Client: The target is an HTH arsR-type domain-containing protein from Actinomycetes.

Target sequence: MSNQDACTPGSSPPPLLDADEAAALAAAFKAVGDPTRLRLLHLIAAHDGGEACVCDLTAAFDLAGPTISHHLRVLREAGLVTGDRRGTWIYYRVRPDALAALSRVLLMEGVPA

Starting minibinder: LERMFRFLLRQMRQALRELLDAGIVTEDEADRVADEVLDAFARIYGDALRTLDLGRRADRDELFRRMEDRMNEIFDRVFDEYRRRNQ

Structure prediction before any mutation:
Amino acid sequence: MSNQDACTPGSSPPPLLDADEAAALAAAFKAVGDPTRLRLLHLIAAHDGGEACVCDLTAAFDLAGPTISHHLRVLREAGLVTGDRRGTWIYYRVRPDALAALSRVLLMEGVPA
Amino acid sequence: LERMFRFLLRQMRQALRELLDAGIVTEDEADRVADEVLDAFARIYGDALRTLDLGRRADRDELFRRMEDRMNEIFDRVFDEYRRRNQ
Repeated sequence: MSNQDACTPGSSPPPLLDADEAAALAAAFKAVGDPTRLRLLHLIAAHDGGEACVCDLTAAFDLAGPTISHHLRVLREAGLVTGDRRGTWIYYRVRPDALAALSRVLLMEGVPA
Repeated sequence: LERMFRFLLRQMRQALRELLDAGIVTEDEADRVADEVLDAFARIYGDALRTLDLGRRADRDELFRRMEDRMNEIFDRVFDEYRRRNQ
């Protein structure tokens, strides 16, 4: 016996978030769901020009280089940052479109009132 | 060159300590990771003696990059295995 008394759907329900988009956003949220990775992401975004050298990132944390490198790899694979090797050093930048997508979902932007 | 090796070894030891403190590896596992990193360093250095001119700054920088990248790959595998087990 169904419980129909508690729910009356609207005449024009809002569209579901696309499944592929939802999967990508969920992976991005999982990637930032770590205090170190959140602090890394914030630090990269806060650097002048939105770009930070791996050496500056390592120096800002009391963590070994391989540990920082791993966290950056997780962020990169989630589509939140890009890395660019320039000679000896790798430079990281946040992807503004990825951050905007997370913000839009959390702020319910684009959801009909 | 010696400074490069000392720096990489310090990074390895600190990363292993972090893993031990977090309970990600046991003492025995940390020893095996250290052995793997050191074996990789020896192999990369041996190859560099055959293929690079270590009198050149650019080639010493390339050697450092190869060693650092390989060490980071090994630690990535350790982190990935732990995350897989604890998902």

Consultant: The structures and binding effects here are model predictions, so experiments might show something different.

Client: The first step is Q11K, D76S and F79D. Binder Gln11 hydrogen-bonds to the backbone of target Gly65, Asp76 hydrogen-bonds to target His70 and forms a salt bridge with Arg73, and Phe79 rests against target Thr67 and His70. Could these edits weaken the interaction?

Consultant: Yes, they likely weaken it greatly, and no reliable binding pose emerges. Trading an aromatic ring for a charge at 79 may be costly, but the edits can't be judged separately.

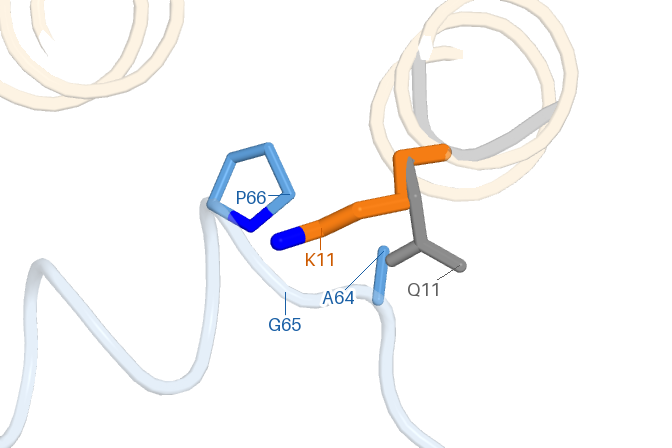
Q11K overlaid on the parent's pose near target Ala64, Gly65 and Pro66, with the old side chain gray, the new one orange and target residues blue. Only one of the repeated predictions is pictured each time, with dashes for its possible hydrogen bonds; only those that persist from model to model count as bonds in the text.

Client: If the binder carried only D76S, changing that third-helix contact with target His70 and Arg73, would binding get stronger?

Consultant: No, it is predicted to weaken instead. Ser76 hydrogen-bonds to Arg73 but loses His70, and a neutral hydroxyl can't form the salt bridge, which probably matters in this parent.

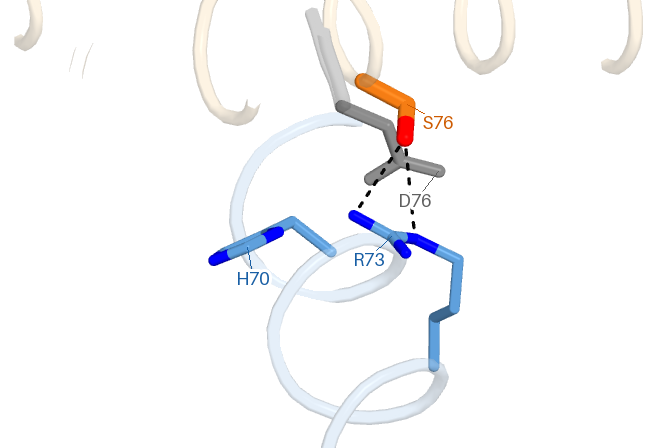
D76S with target His70 and Arg73.

Client: One helical turn along, binder Asp80 also pairs with target Arg73. D80H: good idea or bad idea?

Consultant: Bad idea; predicted binding drops. His80 makes no lasting contact with the target. Histidine is mostly uncharged, so it is probably a poor partner for arginine.

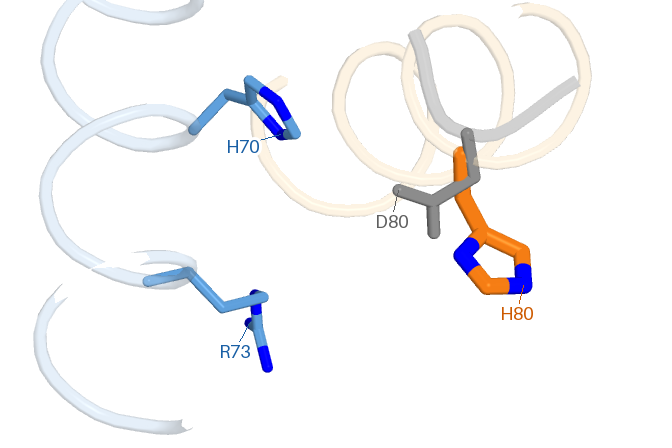
D80H with target His70 and Arg73.

Client: Next are E18I, F75L and D76W. Binder Glu18, in the first helix, lies against target Leu63 and Ala64 and hydrogen-bonds to Thr67 and the Ala64 backbone. Phe75 sits on target Pro66, and Asp76 holds His70 and Arg73. Could this weaken the interaction?

Consultant: Yes, a large loss is predicted, with no dependable pose. Greasy side chains replace polar ones at 18 and 76, and Pro66 loses an aromatic partner. Any of these could be responsible.

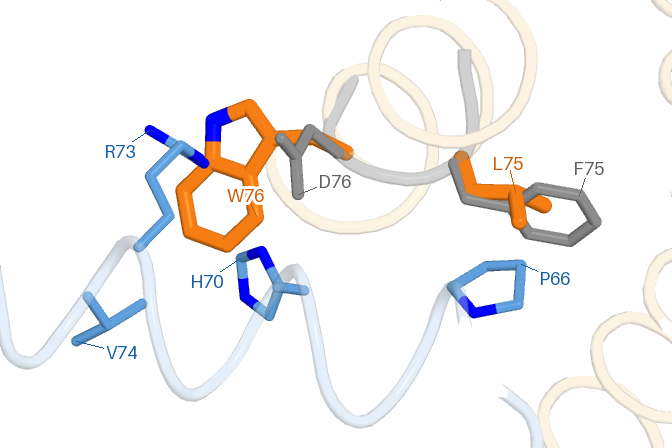
D76W and F75L overlaid on the parent's pose near target Pro66, His70, Arg73 and Val74.

Client: With just E18R, replacing the glutamate that bonds to target Ala64 and Thr67, would binding get stronger?

Consultant: No, it is expected to weaken sharply, and the binder has no convincing placement. Glutamate accepts hydrogen bonds, whereas arginine is longer, positive and a donor. This patch of the target probably needs an acceptor.

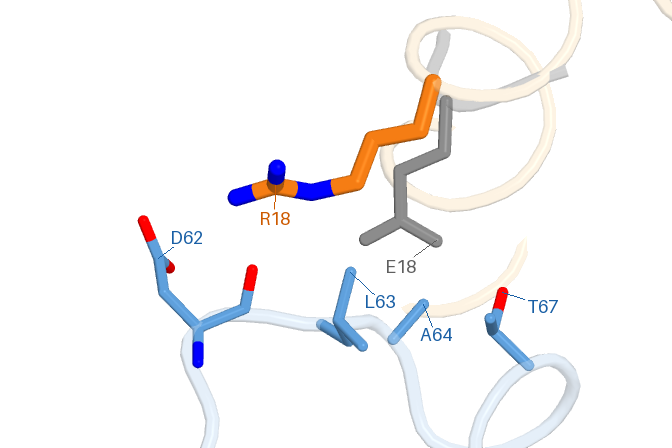
E18R overlaid on the parent's pose near target Asp62, Leu63, Ala64 and Thr67.

Client: Now Q11M, R65Q and D80E. Binder Gln11 bonds to the target's Gly65 backbone, binder Arg65 lies against the similarly charged target Arg85, and Asp80 pairs with target Arg73. Good idea or bad?

Consultant: Bad idea; computed affinity falls. Met11 touches Gly65 and Pro66 without a hydrogen bond, Gln65 still leans on Arg85, and Glu80 keeps the salt bridge. These contacts look reasonable and don't clearly explain the loss.

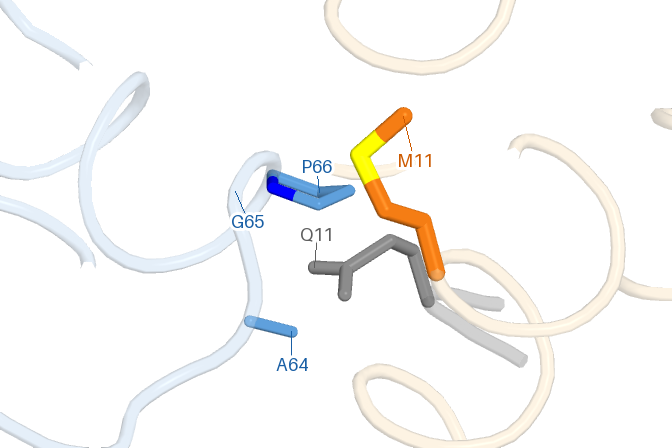
Q11M with target Ala64, Gly65 and Pro66.

Client: Could Q11K, A15K and D76L weaken the interaction? Binder Gln11 meets target Gly65, Ala15 nestles against Pro66, and Asp76 engages His70 and Arg73.

Consultant: Yes, they likely weaken it severely, leaving no trustworthy pose. Lysine may be too long for the space beside Pro66, and leucine offers His70 and Arg73 nothing polar, though neither effect is isolated.

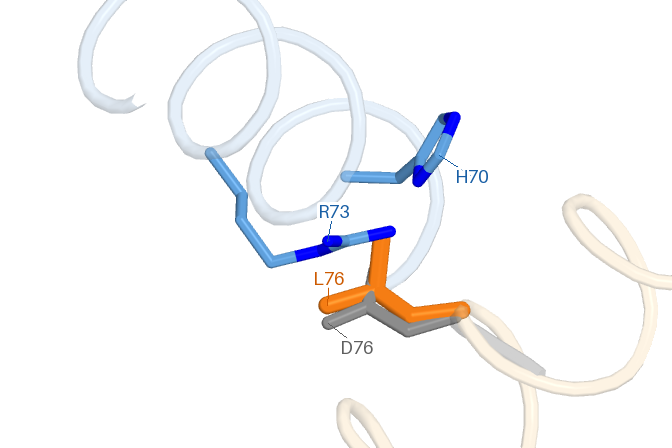
D76L overlaid on the parent's pose near target His70 and Arg73.

Client: Binder Asp76 and Asp80 both pair with target Arg73, while binder Arg83 puts a positive charge near it. With D76S, D80S and R83T, would binding get stronger?

Consultant: No, predicted binding stays about the same. Ser76 now hydrogen-bonds to both His70 and Arg73, Ser80 only grazes His70, and Thr83 has no steady partner. Removing the repulsion from Arg83 may offset the lost salt bridges. Serine's effect at 76 seems to depend on its neighbors.

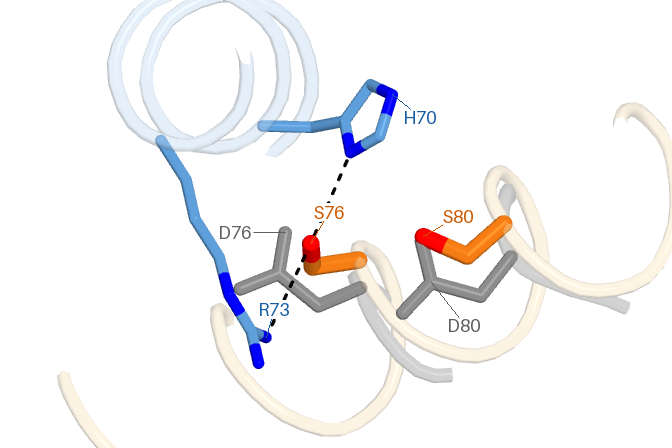
D76S and D80S with target His70 and Arg73.

Client: Binder Asp61, in the third helix, just brushes target Thr88. D61L: good idea or bad?

Consultant: Neither, really. Modelled binding holds steady. Leu61 makes equally faint contact, so this position is probably too peripheral for its chemistry to matter much.

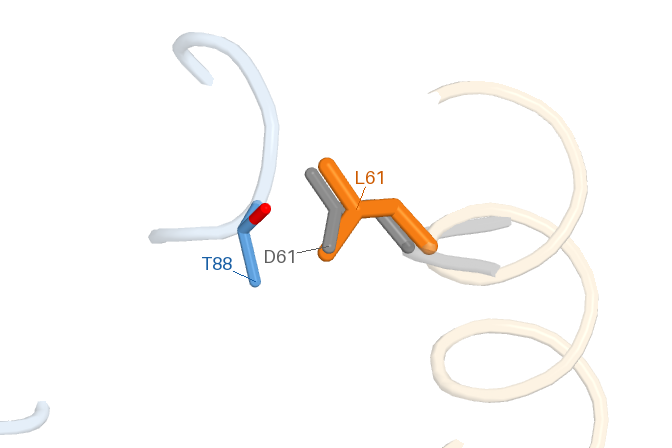
D61L with target Thr88.

Client: Could R65V weaken the interaction? That binder arginine lies against Arg85 on a strand of the target.

Consultant: Unlikely; it should strengthen it. Val65 settles against target Thr88. The gain probably comes from removing the repulsion between arginines while adding a compact nonpolar contact. Glutamine also removed the charge, but other edits obscured its effect. The R65V design becomes the parent.

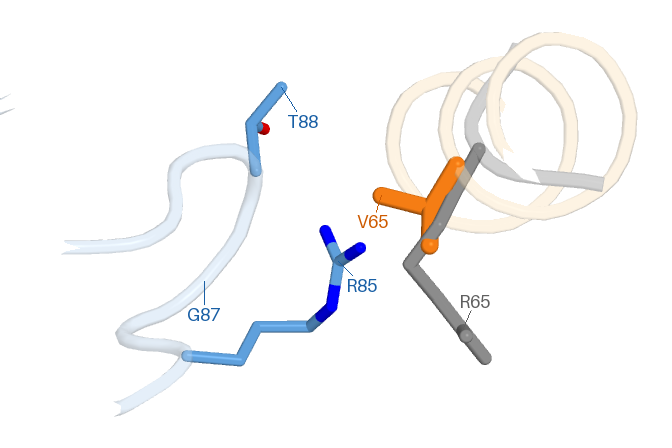
R65V with target Arg85, Gly87 and Thr88.

Client: In this parent, binder Arg83 hydrogen-bonds to target His70 and remains near Arg73. Gln11 still bonds to Gly65, and Ala15 touches Pro66. With Q11N, A15V and R83E, would binding get stronger?

Consultant: No, it is predicted to weaken. Asn11 keeps the backbone bond and reaches Pro66, Val15 stays on Pro66, and Glu83 bonds to His70. Binder Asp61 also moves against Thr88. The contacts don't account for the drop, although branched valine might crowd the proline or suit the helix less well.

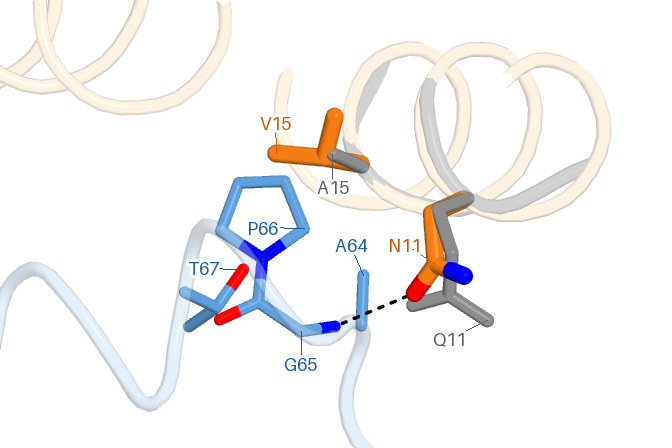
Q11N and A15V with target Ala64, Gly65, Pro66 and Thr67.

Client: How about Q11E, A15G and D61E, where the binder touches target Gly65, Pro66 and, faintly, Thr88, respectively? Good idea or bad?

Consultant: Neither; expected affinity hardly moves. Glu11 keeps the backbone bond, Gly15 loses Pro66 and only skims Ala64, and Glu61 remains marginal. A smaller residue at 15 seems tolerable, at least in this combination.

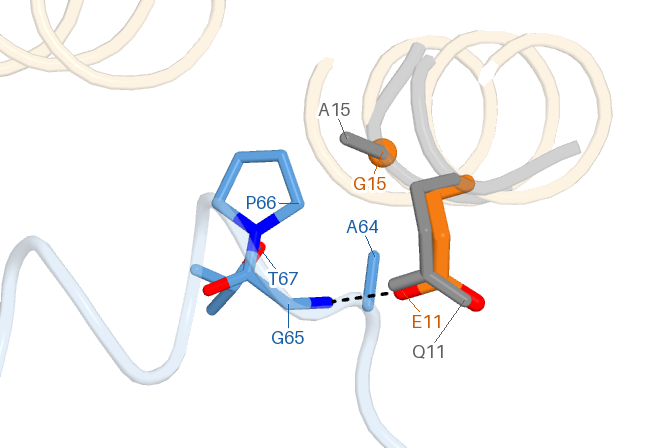
Q11E and A15G with target Ala64, Gly65, Pro66 and Thr67.

Client: Could Q11G weaken the interaction? It removes the binder side chain that bonds to the target's Gly65 backbone.

Consultant: Unlikely; it should stay similar. Gly11 makes only glancing contact with Ala64 and Pro66, so that hydrogen bond apparently contributes little. The parent keeps Gln11.

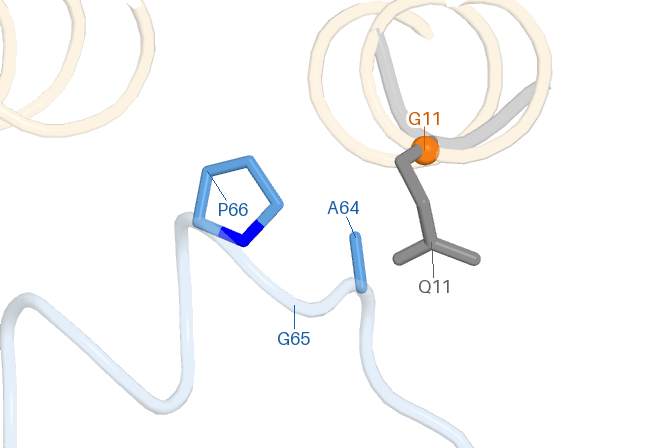
Q11G with target Ala64, Gly65 and Pro66.

Client: Next come D28A, D76S and R83E. Binder Asp28, in the second helix, has no regular target contact. Asp76 engages target His70 and Arg73, and Arg83 bonds to His70 close to Arg73. Would binding get stronger?

Consultant: Yes, it is predicted to get stronger. Ser76 hydrogen-bonds to His70 and Arg73, and Glu83 bonds to His70 without repelling Arg73. Ala28 stays clear of the target, while binder Asp61 comes to rest on Thr88.

Serine may work here because Arg83 is gone and Asp80 still supplies an acid. No single edit can take the credit, though: D76S alone and R83E in another combination both lowered predicted binding. All three edits carry into the new parent.

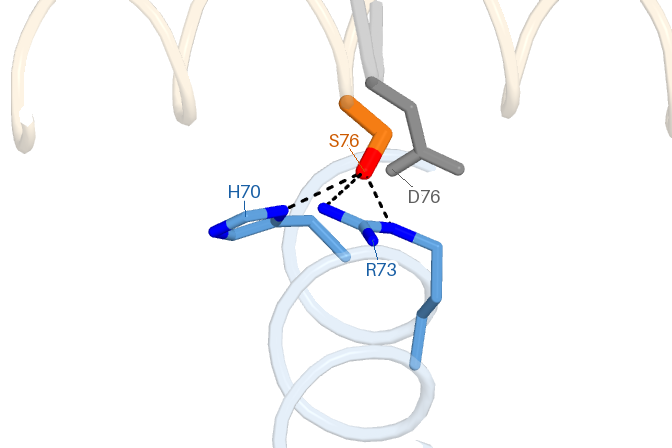
D76S with target His70 and Arg73.

Client: E18R, F79W and E83D: good idea or bad? Binder Glu18 grips target Leu63, Ala64 and Thr67, Phe79 covers Thr67 and His70, and Glu83 bonds to His70.

Consultant: Bad idea; predicted binding collapses, and no credible pose remains. E18R did that by itself earlier, so it could be enough here. We learn little about the larger ring at 79 or the shorter acid at 83.

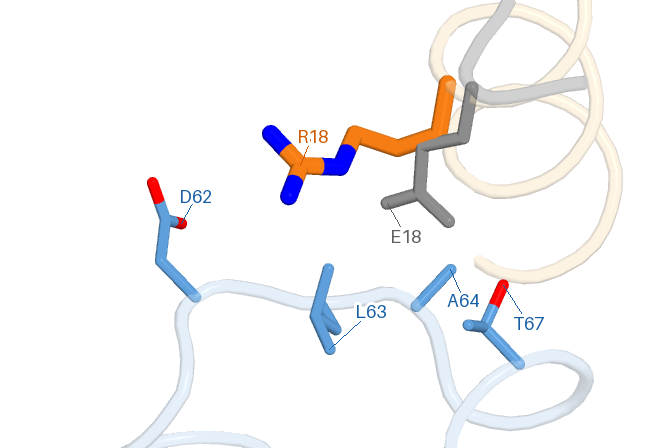
E18R overlaid on the parent's pose near target Asp62, Leu63, Ala64 and Thr67.

Client: Binder Ser76 hydrogen-bonds to target His70 and Arg73. Could S76M weaken the interaction?

Consultant: Yes, it likely weakens it a great deal. Met76 presses against Ser69, His70 and Arg73, but the hydrogen bonds are gone. This polar patch probably disfavors a bulky, greasy residue, which also fits the variants containing leucine or tryptophan here.

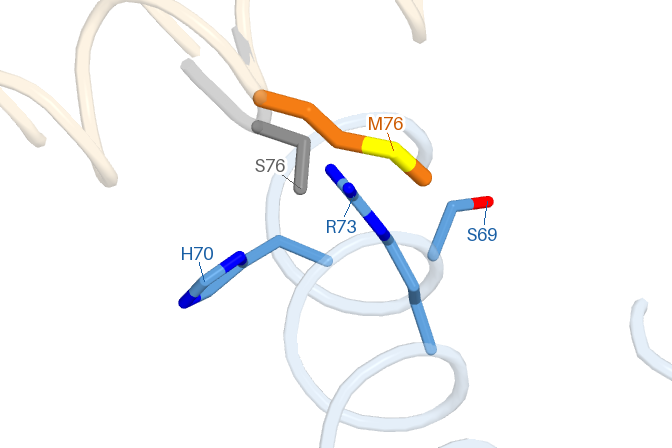
S76M with target Ser69, His70 and Arg73.

Client: Which design comes out best overall?

Consultant: The one carrying D28A, R65V, D76S and R83E. It is predicted to bind far better than the starting design, with a confidently modelled interface.

Final sequence: LERMFRFLLRQMRQALRELLDAGIVTEAEADRVADEVLDAFARIYGDALRTLDLGRRADRDELFVRMEDRMNEIFSRVFDEYERRNQ

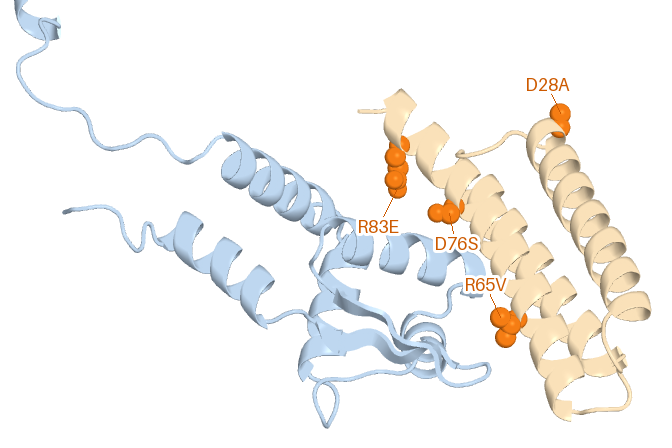
The final complex, with the target pale blue, the binder pale orange and side chains that differ from the start as orange spheres.

Client: So what does this target want from a binder?

Consultant: The predictions favor a hydrogen-bond acceptor at binder position 18, where glutamate meets the target's Ala64 backbone and Thr67. Facing target His70 and Arg73, they favor a small polar residue at 76 and acids at 80 and 83. Serine at 76 does well only in designs that also replace Arg83. Near target Arg85 and Thr88, they favor a compact nonpolar residue such as valine at binder position 65.

The best design also keeps binder Ala15, Met71 and Phe75 around target Pro66, Phe79 on Thr67 and His70, Asn72 bonded to Ser69, and Asp69 paired with Arg85. None of these is changed alone, so their individual importance is uncertain. Binder positions 11 and 61 look more forgiving.

The predictions argue against arginine at 18, bulky nonpolar residues at 76, histidine at 80 and positive charges facing the target's arginines. More tentatively, they favor keeping position 15 small.